The starting design was an antibody Fv modelled against the HPt (histidine-containing phosphotransfer) domain-containing protein from Pseudomonas. The structures and outcomes here are all computational, with each verdict coming from a predicted complex rather than an experiment.

Target: MSGLKLIDEAVLERLAAETSNAMLERMINMFVLEAQRRMDAMLGKLAEMDCHGVEDEAHTLKSNAATFGANQLSALARELELACKRLDKERVAQLLPETEETLQETLAVYRQRFNIKQSA

Starting design: VH: QVQLKESGPGILQPSQTLSLTCSFSGFSFTSDNDVISWIRQPSGKGLEWLAHIWADDSKSYNPSLKSRLKISKDTSNNQVFLKITSVDTADTATYYCVQPPPSYWGQGTSVTVSS VL: DIVLTQSPGSLAVSLGQRATISCRASESKSKYERYYIHWYQQKPGQPPKLLIYRNSERASGIPDRFSGSGSRTDFTLTINPVEADDVATYYCQQLFFVSMTFGAGTKLEIK

Predicted starting complex, target first:
Amino acid sequence: MSGLKLIDEAVLERLAAETSNAMLERMINMFVLEAQRRMDAMLGKLAEMDCHGVEDEAHTLKSNAATFGANQLSALARELELACKRLDKERVAQLLPETEETLQETLAVYRQRFNIKQSA
Amino acid sequence: QVQLKESGPGILQPSQTLSLTCSFSGFSFTSDNDVISWIRQPSGKGLEWLAHIWADDSKSYNPSLKSRLKISKDTSNNQVFLKITSVDTADTATYYCVQPPPSYWGQGTSVTVSS
Amino acid sequence: DIVLTQSPGSLAVSLGQRATISCRASESKSKYERYYIHWYQQKPGQPPKLLIYRNSERASGIPDRFSGSGSRTDFTLTINPVEADDVATYYCQQLFFVSMTFGAGTKLEIK
């Protein structure tokens, strides 16, 4: 692990305090769905050799992950965005599996913590 | 539409350098996402990827052959080149250039390394 | 390094029957990684031809009797019904941006 927490509980506590526990649960459910969609889109862009397409998806994932306290995922997405921006193909290929692994671990924690069912 | 055509020496001897040319048309090879790849197939055997080159001159190579491979391009003439140094009979194959995921294949050029 | 293992190496199928070809990707370090597999048909004297794109999407002009399925490490090409024109060698392939790997091929014959 990179020394960042997988989930930043202080961010989640702040979001719940600013809204409600029920609202936080709904926001996390949307984040989980959206994060998976960004990852799926990256893999699709990779299959088309579309480095700038991966960059765009990584940029969105970075921001969304940071908003909900997924700091490891956000950091990997930032590295991926920067590698794509400089067209560093080898670094992109190295980062994508790590990002998907961290994404799935992160989403599993959110699903368990917020009682969210995984889509088929 | 996208077309690719390979050319090469046909026959060469062990220890020589194999030089292959891919001439392409139907795209300008100027987008950062444009890529051309080399794949080979020994007679009666499977397909083996050799290298990629992107329009931005990024390159990647099959690790098992990397020390012997050099890929390059001349975008102004719509050509990509592959060199394989120190050939031996195991390099006898049909060589293809392709646009990945290989939706477009050249016809192939046969190369024989005779002892 | 991902290795694609196709099975069987060859099969003989009666006209009108189902042919099933398997491609298994070697286990990666991450159990969550997803990869796209493409399927190709190659007849003697011809370059390979794309059949199935990204696991299950038929390429343009490919008839419905060709289908692909599977995910993660286990993938299948199904030909149903098999026709005489399907005598060929079939390859699975993975493209992971900076690298490309092919399975060893499966030769389909009519018995």

Numbering runs sequentially along each chain, and residues without a VH or VL label belong to the target.

VH gathered around the target's Met49–Asp50 loop and nearby His52, Leu87 and Lys89. VL lay across the neighbouring helices, with VL Tyr36 against Leu43, Gly44 and Ala47, and VL Phe97 among Leu46, Met49, Cys51, Lys89 and Val92. Salt bridges joined VL Arg34 to Asp40 and Glu100, VL Arg54 to Glu48, and VH Asp56 to Lys89. This was the first baseline.

The first design put serine in place of VL Tyr36, asparagine in place of VL Tyr53 and arginine in place of VL Phe97. It was a much poorer predicted binder. The complex could not be placed with confidence, so the new contacts are unknown. Framework residue VL Tyr53 had only grazed the target, but the other rings had covered largely nonpolar surface, which small serine and charged arginine would probably suit badly.

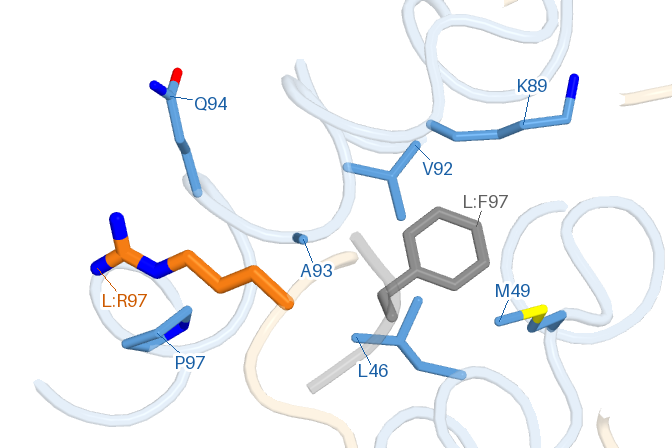
Arginine in place of VL Phe97 near Leu46, Met49 and Val92, with the old side chain gray, the new one orange and target residues blue. Dashes in these pictures mark polar contacts in a single prediction; the text counts only contacts that most of the models share.

With glutamine in place of VH Asp32, asparagine in place of VL Tyr36 and threonine in place of VL Val98, predicted binding was greatly reduced. VH Gln32 lost the hydrogen bond to His52, VL Asn36 only brushed Leu43, and VL Thr98 let go of Ala93. The salt bridges to Asp40 and Glu48 also disappeared, suggesting a widespread loosening.

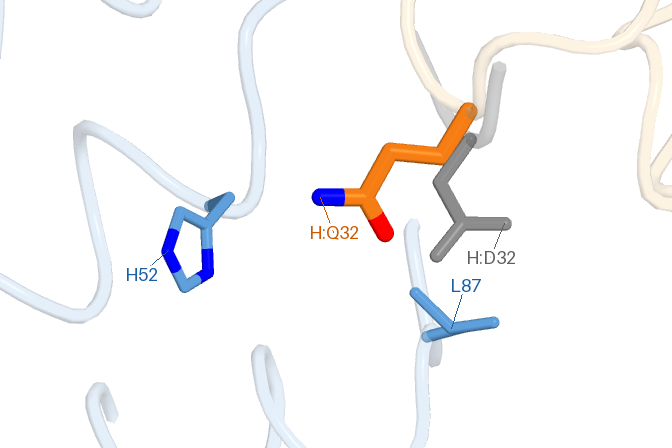
Glutamine in place of VH Asp32, beside His52 and Leu87.

Arginine in place of VH Pro101, together with asparagine in place of VL Leu95, made a better predicted binder. The proline in CDR-H3 had hardly reached Ala47, whereas arginine formed a salt bridge with Glu48. In CDR-L3, asparagine kept leucine's contact with Met49 and added a hydrogen bond to the Ala47 backbone, which VL His38 now bonded to as well. Either polar pairing could explain the gain. This design became the baseline.

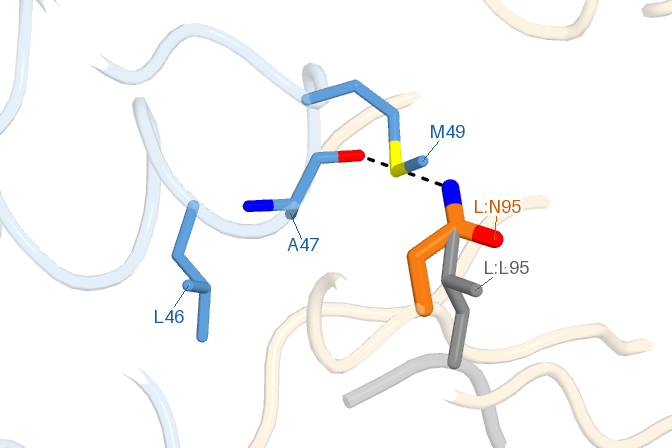
Asparagine in place of VL Leu95, with Leu46, Ala47 and Met49.

Next came proline in place of VL Lys31 and glutamine in place of VL Glu33, and predicted binding improved. The lysine had made no lasting contact, but proline rested on Pro97 and may have stiffened CDR-L1. VL Gln33 lay against Glu100 and hydrogen-bonded to it through its backbone, an approach plausibly eased by removing a negative charge. VL Tyr32 shifted from Glu101 and Gln104 toward Leu43. Both mutations joined the baseline.

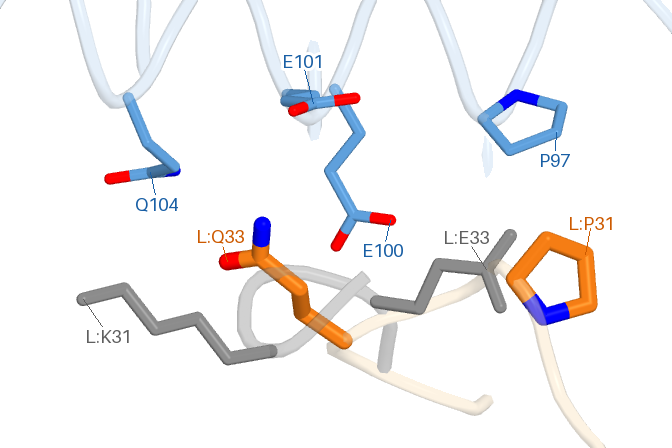
Glutamine in place of VL Glu33 and proline in place of VL Lys31, near Pro97, Glu100, Glu101 and Gln104.

A design with leucine in place of VH Val35, serine in place of VL Arg34 and tyrosine in place of VL Phe97 was a poorer predicted binder. VH Leu35 still met Met49, and VL Ser34 kept the backbone hydrogen bond to Glu100. VL Tyr97, however, lacked phenylalanine's contacts with Asp50 and Val54. Its hydroxyl may fit this mostly nonpolar pocket less well, though losing a positive charge on an acidic surface could also matter.

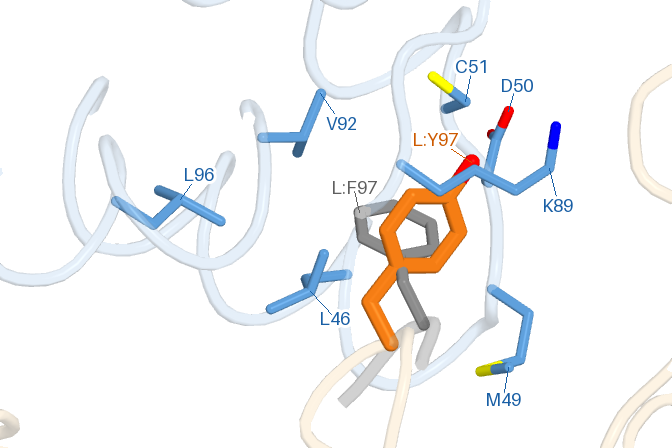
Tyrosine in place of VL Phe97, among Leu46, Met49, Asp50, Cys51 and Val92.

Predicted binding fell sharply with histidine in place of VH Arg101 and serine in place of VL Phe97. Histidine still touched Glu48, but gave up arginine's hydrogen bond to that residue's backbone and its reach to Met49 and Asp50. Serine left the pocket vacant and merely skimmed Ala93. Both shorter side chains probably cost useful contact.

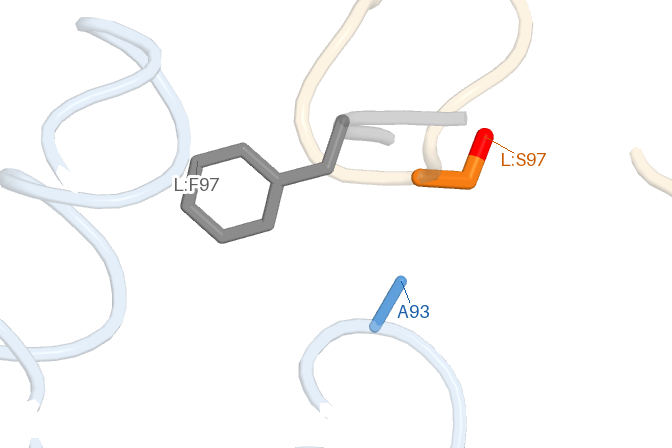
Serine in place of VL Phe97 near Ala93, with the old binder laid onto the new pose.

Phenylalanine in place of VH Asn33 and valine in place of VL Tyr32 reduced predicted binding. The asparagine had hydrogen-bonded to Asp50 and the backbone of Cys51 and His52. Phenylalanine could lean on the latter residues, but its ring cannot make those bonds. Valine retained Pro97 while losing Leu43, Leu46 and Leu96, apparently too small to span that hydrophobic patch.

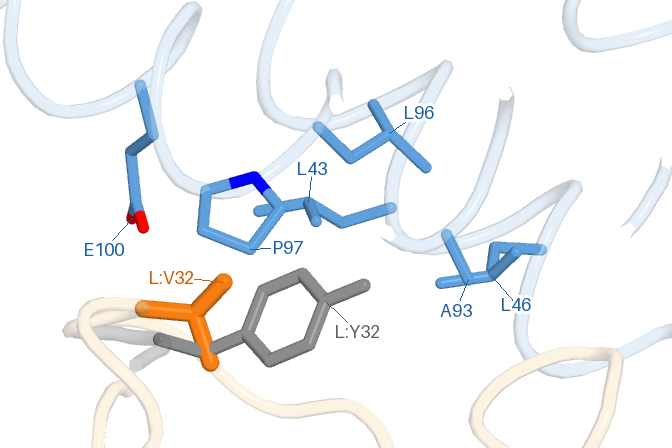
Valine in place of VL Tyr32, with Leu43, Leu46, Leu96 and Pro97.

Pairing alanine in place of VH Asn33 with tyrosine in place of VL Phe97 gave a much poorer predicted binder. Alanine made no steady contact, and tyrosine again missed Asp50 and Val54. The drop exceeded that of the earlier VL Tyr97 design, which hints that the asparagine's hydrogen bonds mattered, although the other mutations differed too.

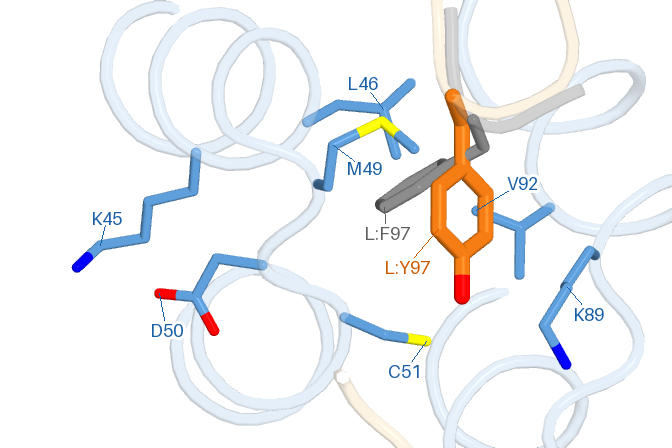
Tyrosine in place of VL Phe97, shown with Lys45, Leu46, Met49, Cys51 and Val92.

Two starting residues then returned, proline in place of VH Arg101 and lysine in place of VL Pro31, and predicted binding was reduced. VH Pro101 touched only Glu48, without a hydrogen bond, and VL Lys31 again found no stable partner. VL Tyr32 swung from the leucines back to Glu101 and Gln104. At least one of the replaced residues was therefore likely contributing.

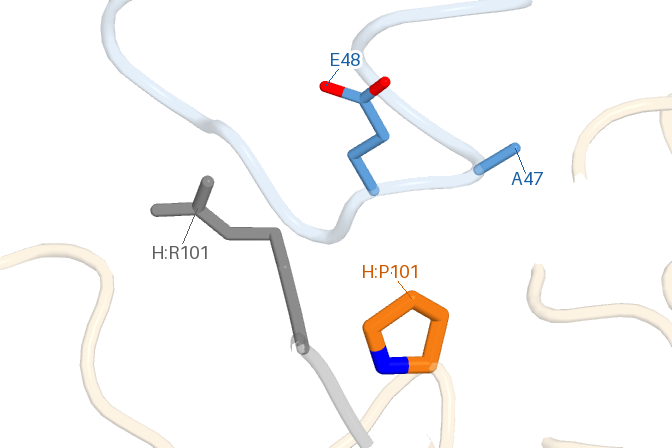
Proline in place of VH Arg101 beside Ala47 and Glu48, with the old binder laid onto the new pose.

Threonine in place of VH Asp32, arginine in place of VH Pro100 and valine in place of VL Tyr36 produced a poorer predicted binder. Threonine preserved the hydrogen bond to His52, but arginine scarcely met Met49, where proline had sat. Valine contacted Leu43 and Ala47 while leaving Asp40 and Gly44. A flat ring may lie better over glycine, which leaves the helix backbone exposed.

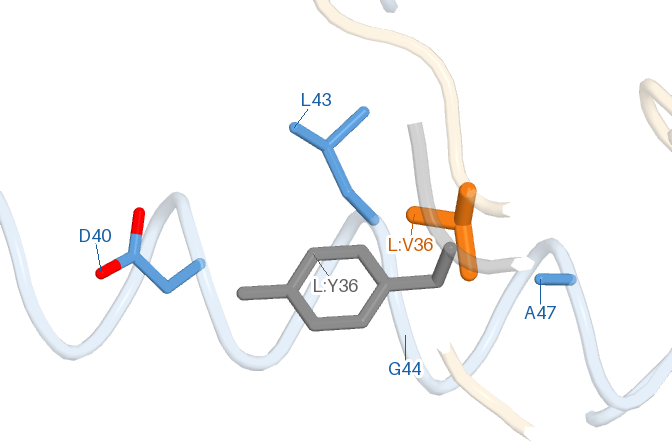
Valine in place of VL Tyr36, with Asp40, Leu43, Gly44 and Ala47.

Predicted binding was essentially unchanged by phenylalanine in place of VH Ser58 and tyrosine in place of VL His38. Phenylalanine settled against Lys89, which serine had only grazed, and tyrosine reproduced histidine's hydrogen bond to the Ala47 backbone. Meanwhile VH Arg101 lost its bond to the Glu48 backbone, so gains and losses may have cancelled. The baseline stayed as it was.

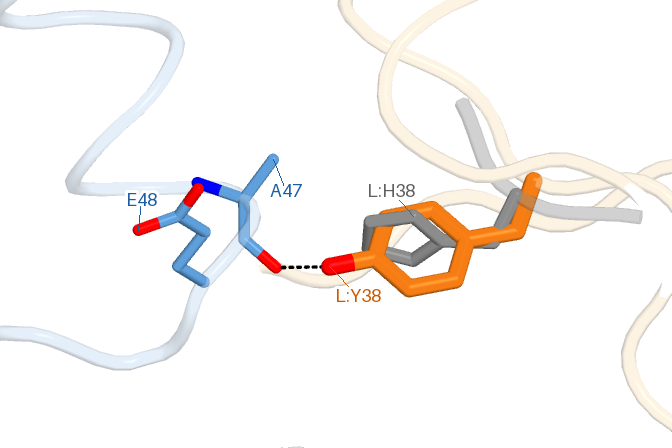
Tyrosine in place of VL His38, next to Ala47 and Glu48.

The design with lysine in place of VH Asn33 and histidine in place of VL Gln33 was a far poorer predicted binder. Histidine still lay against Glu100 and hydrogen-bonded to it. Lysine touched Asp50, but formed no salt bridge and none of asparagine's hydrogen bonds. This site seems to need a short, well-placed amide more than an opposite charge.

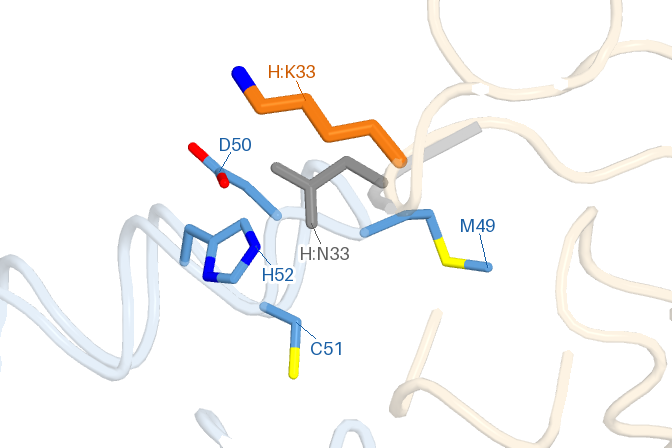
Lysine in place of VH Asn33, near Met49, Asp50, Cys51 and His52.

Glycine in place of VH Ser58 and arginine in place of VL Tyr36 reduced predicted binding greatly. Glycine, like serine, made only glancing contact. Arginine gained a salt bridge with Glu48 and touched Ala47, but abandoned Asp40, Leu43 and Gly44. The new charge pair apparently could not make up for the lost aromatic cover, though glycine may also have loosened CDR-H2.

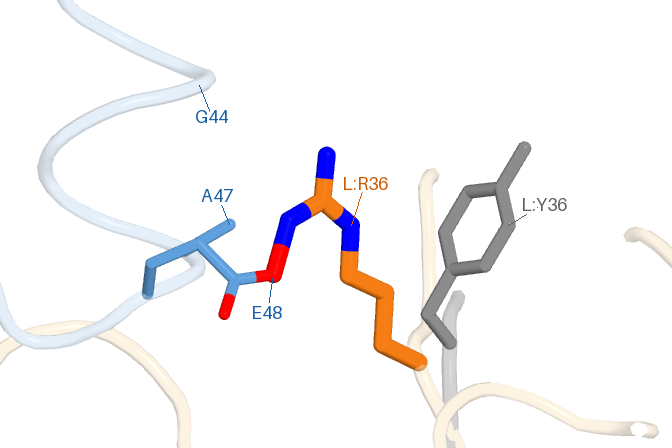
Arginine in place of VL Tyr36 with Gly44, Ala47 and Glu48, the old binder laid onto the new pose.

With tyrosine in place of VH Trp54, asparagine in place of VL Glu57 and aspartate in place of VL Phe96, predicted binding was improved. Tyrosine kept Lys89 but lost Met49, VL position 57 stayed clear of the target, and VL position 96 remained marginal. VH Arg101 traded its bond to the Glu48 backbone for a salt bridge. These contacts do not clearly explain the gain. All three mutations entered the baseline.

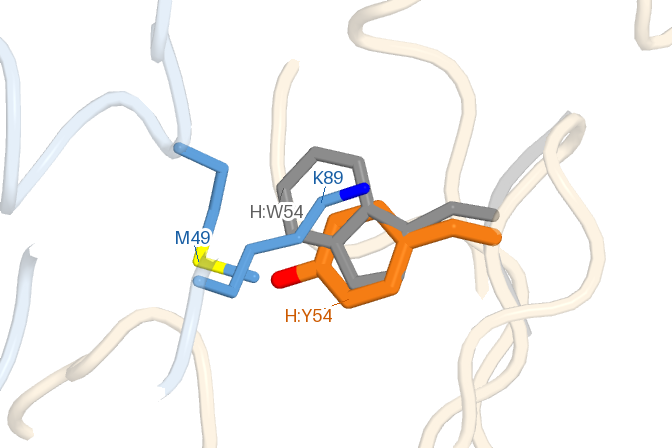
Tyrosine in place of VH Trp54, beside Met49 and Lys89.

Phenylalanine in place of VH Asn33, glutamine in place of VL Tyr32 and glutamate in place of VL Asn95 yielded a much poorer predicted binder. Phenylalanine exchanged the hydrogen bonds to Asp50 and Cys51 for packing on Cys51, Leu87 and Lys89. Glutamine drifted off the leucine patch. Glutamate kept Met49 but lost the Ala47 backbone bond, probably because a carboxylate cannot donate to a carbonyl.

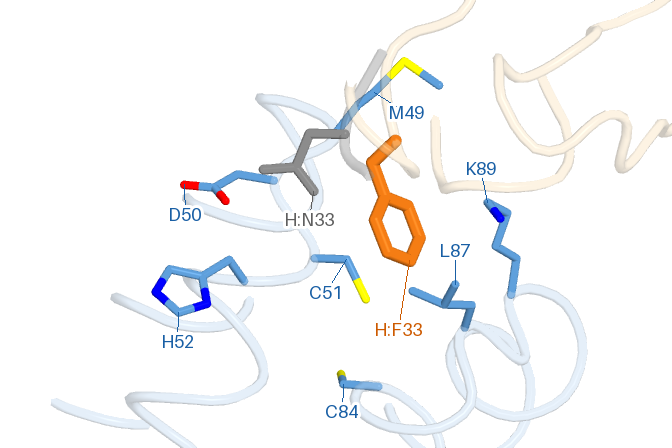
Phenylalanine in place of VH Asn33, with Asp50, Cys51, His52, Leu87 and Lys89.

The best design overall carried VH Tyr54 and Arg101 with VL Pro31, Gln33, Asn57, Asn95 and Asp96. It was a far better predicted binder than the start, with a confidently modelled interface.

Final design: VH: QVQLKESGPGILQPSQTLSLTCSFSGFSFTSDNDVISWIRQPSGKGLEWLAHIYADDSKSYNPSLKSRLKISKDTSNNQVFLKITSVDTADTATYYCVQPRPSYWGQGTSVTVSS VL: DIVLTQSPGSLAVSLGQRATISCRASESKSPYQRYYIHWYQQKPGQPPKLLIYRNSNRASGIPDRFSGSGSRTDFTLTINPVEADDVATYYCQQNDFVSMTFGAGTKLEIK

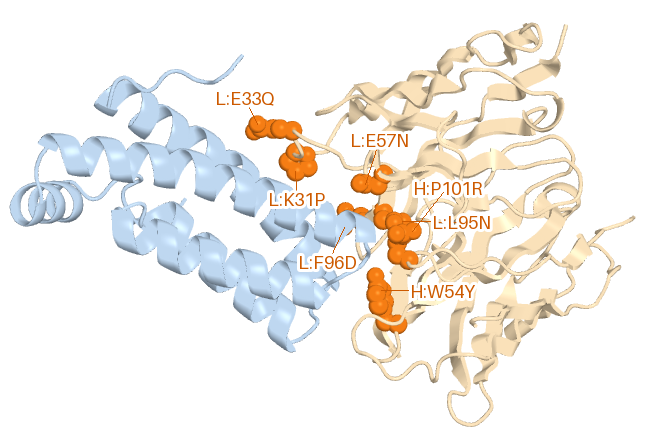
The whole final complex, with the target pale blue, the binder pale orange and side chains that differ from the start as orange spheres.

Because mutations always came in groups, the lessons for individual positions are inferences. The predictions favor aromatic side chains on this target's nonpolar surfaces: phenylalanine at VL 97 in the pocket around Leu46, Met49 and Val92, tyrosine at VL 32 across the leucines and Pro97, and tyrosine at VL 36 over Leu43 and Gly44. Around these, they favor precise polar partners: asparagine at VH 33 for Asp50 and the Cys51 backbone, hydrogen-bond donors at VL 95 and VL 38 for the Ala47 backbone, and arginine at VH 101 for Glu48. Proline at VL 31 and neutral glutamine at VL 33 suited the edge by Pro97 and Glu100, while VH Asp32, VH Asp56 and VL Arg34 supplied partners for His52, Lys89 and Asp40.

The models argue against shrinking or charging those three aromatic residues, adding a hydroxyl to VL Phe97, or replacing VH Asn33. Even on this acidic surface, extra positive charge accompanied poorer predicted binding when it displaced good packing or hydrogen bonds.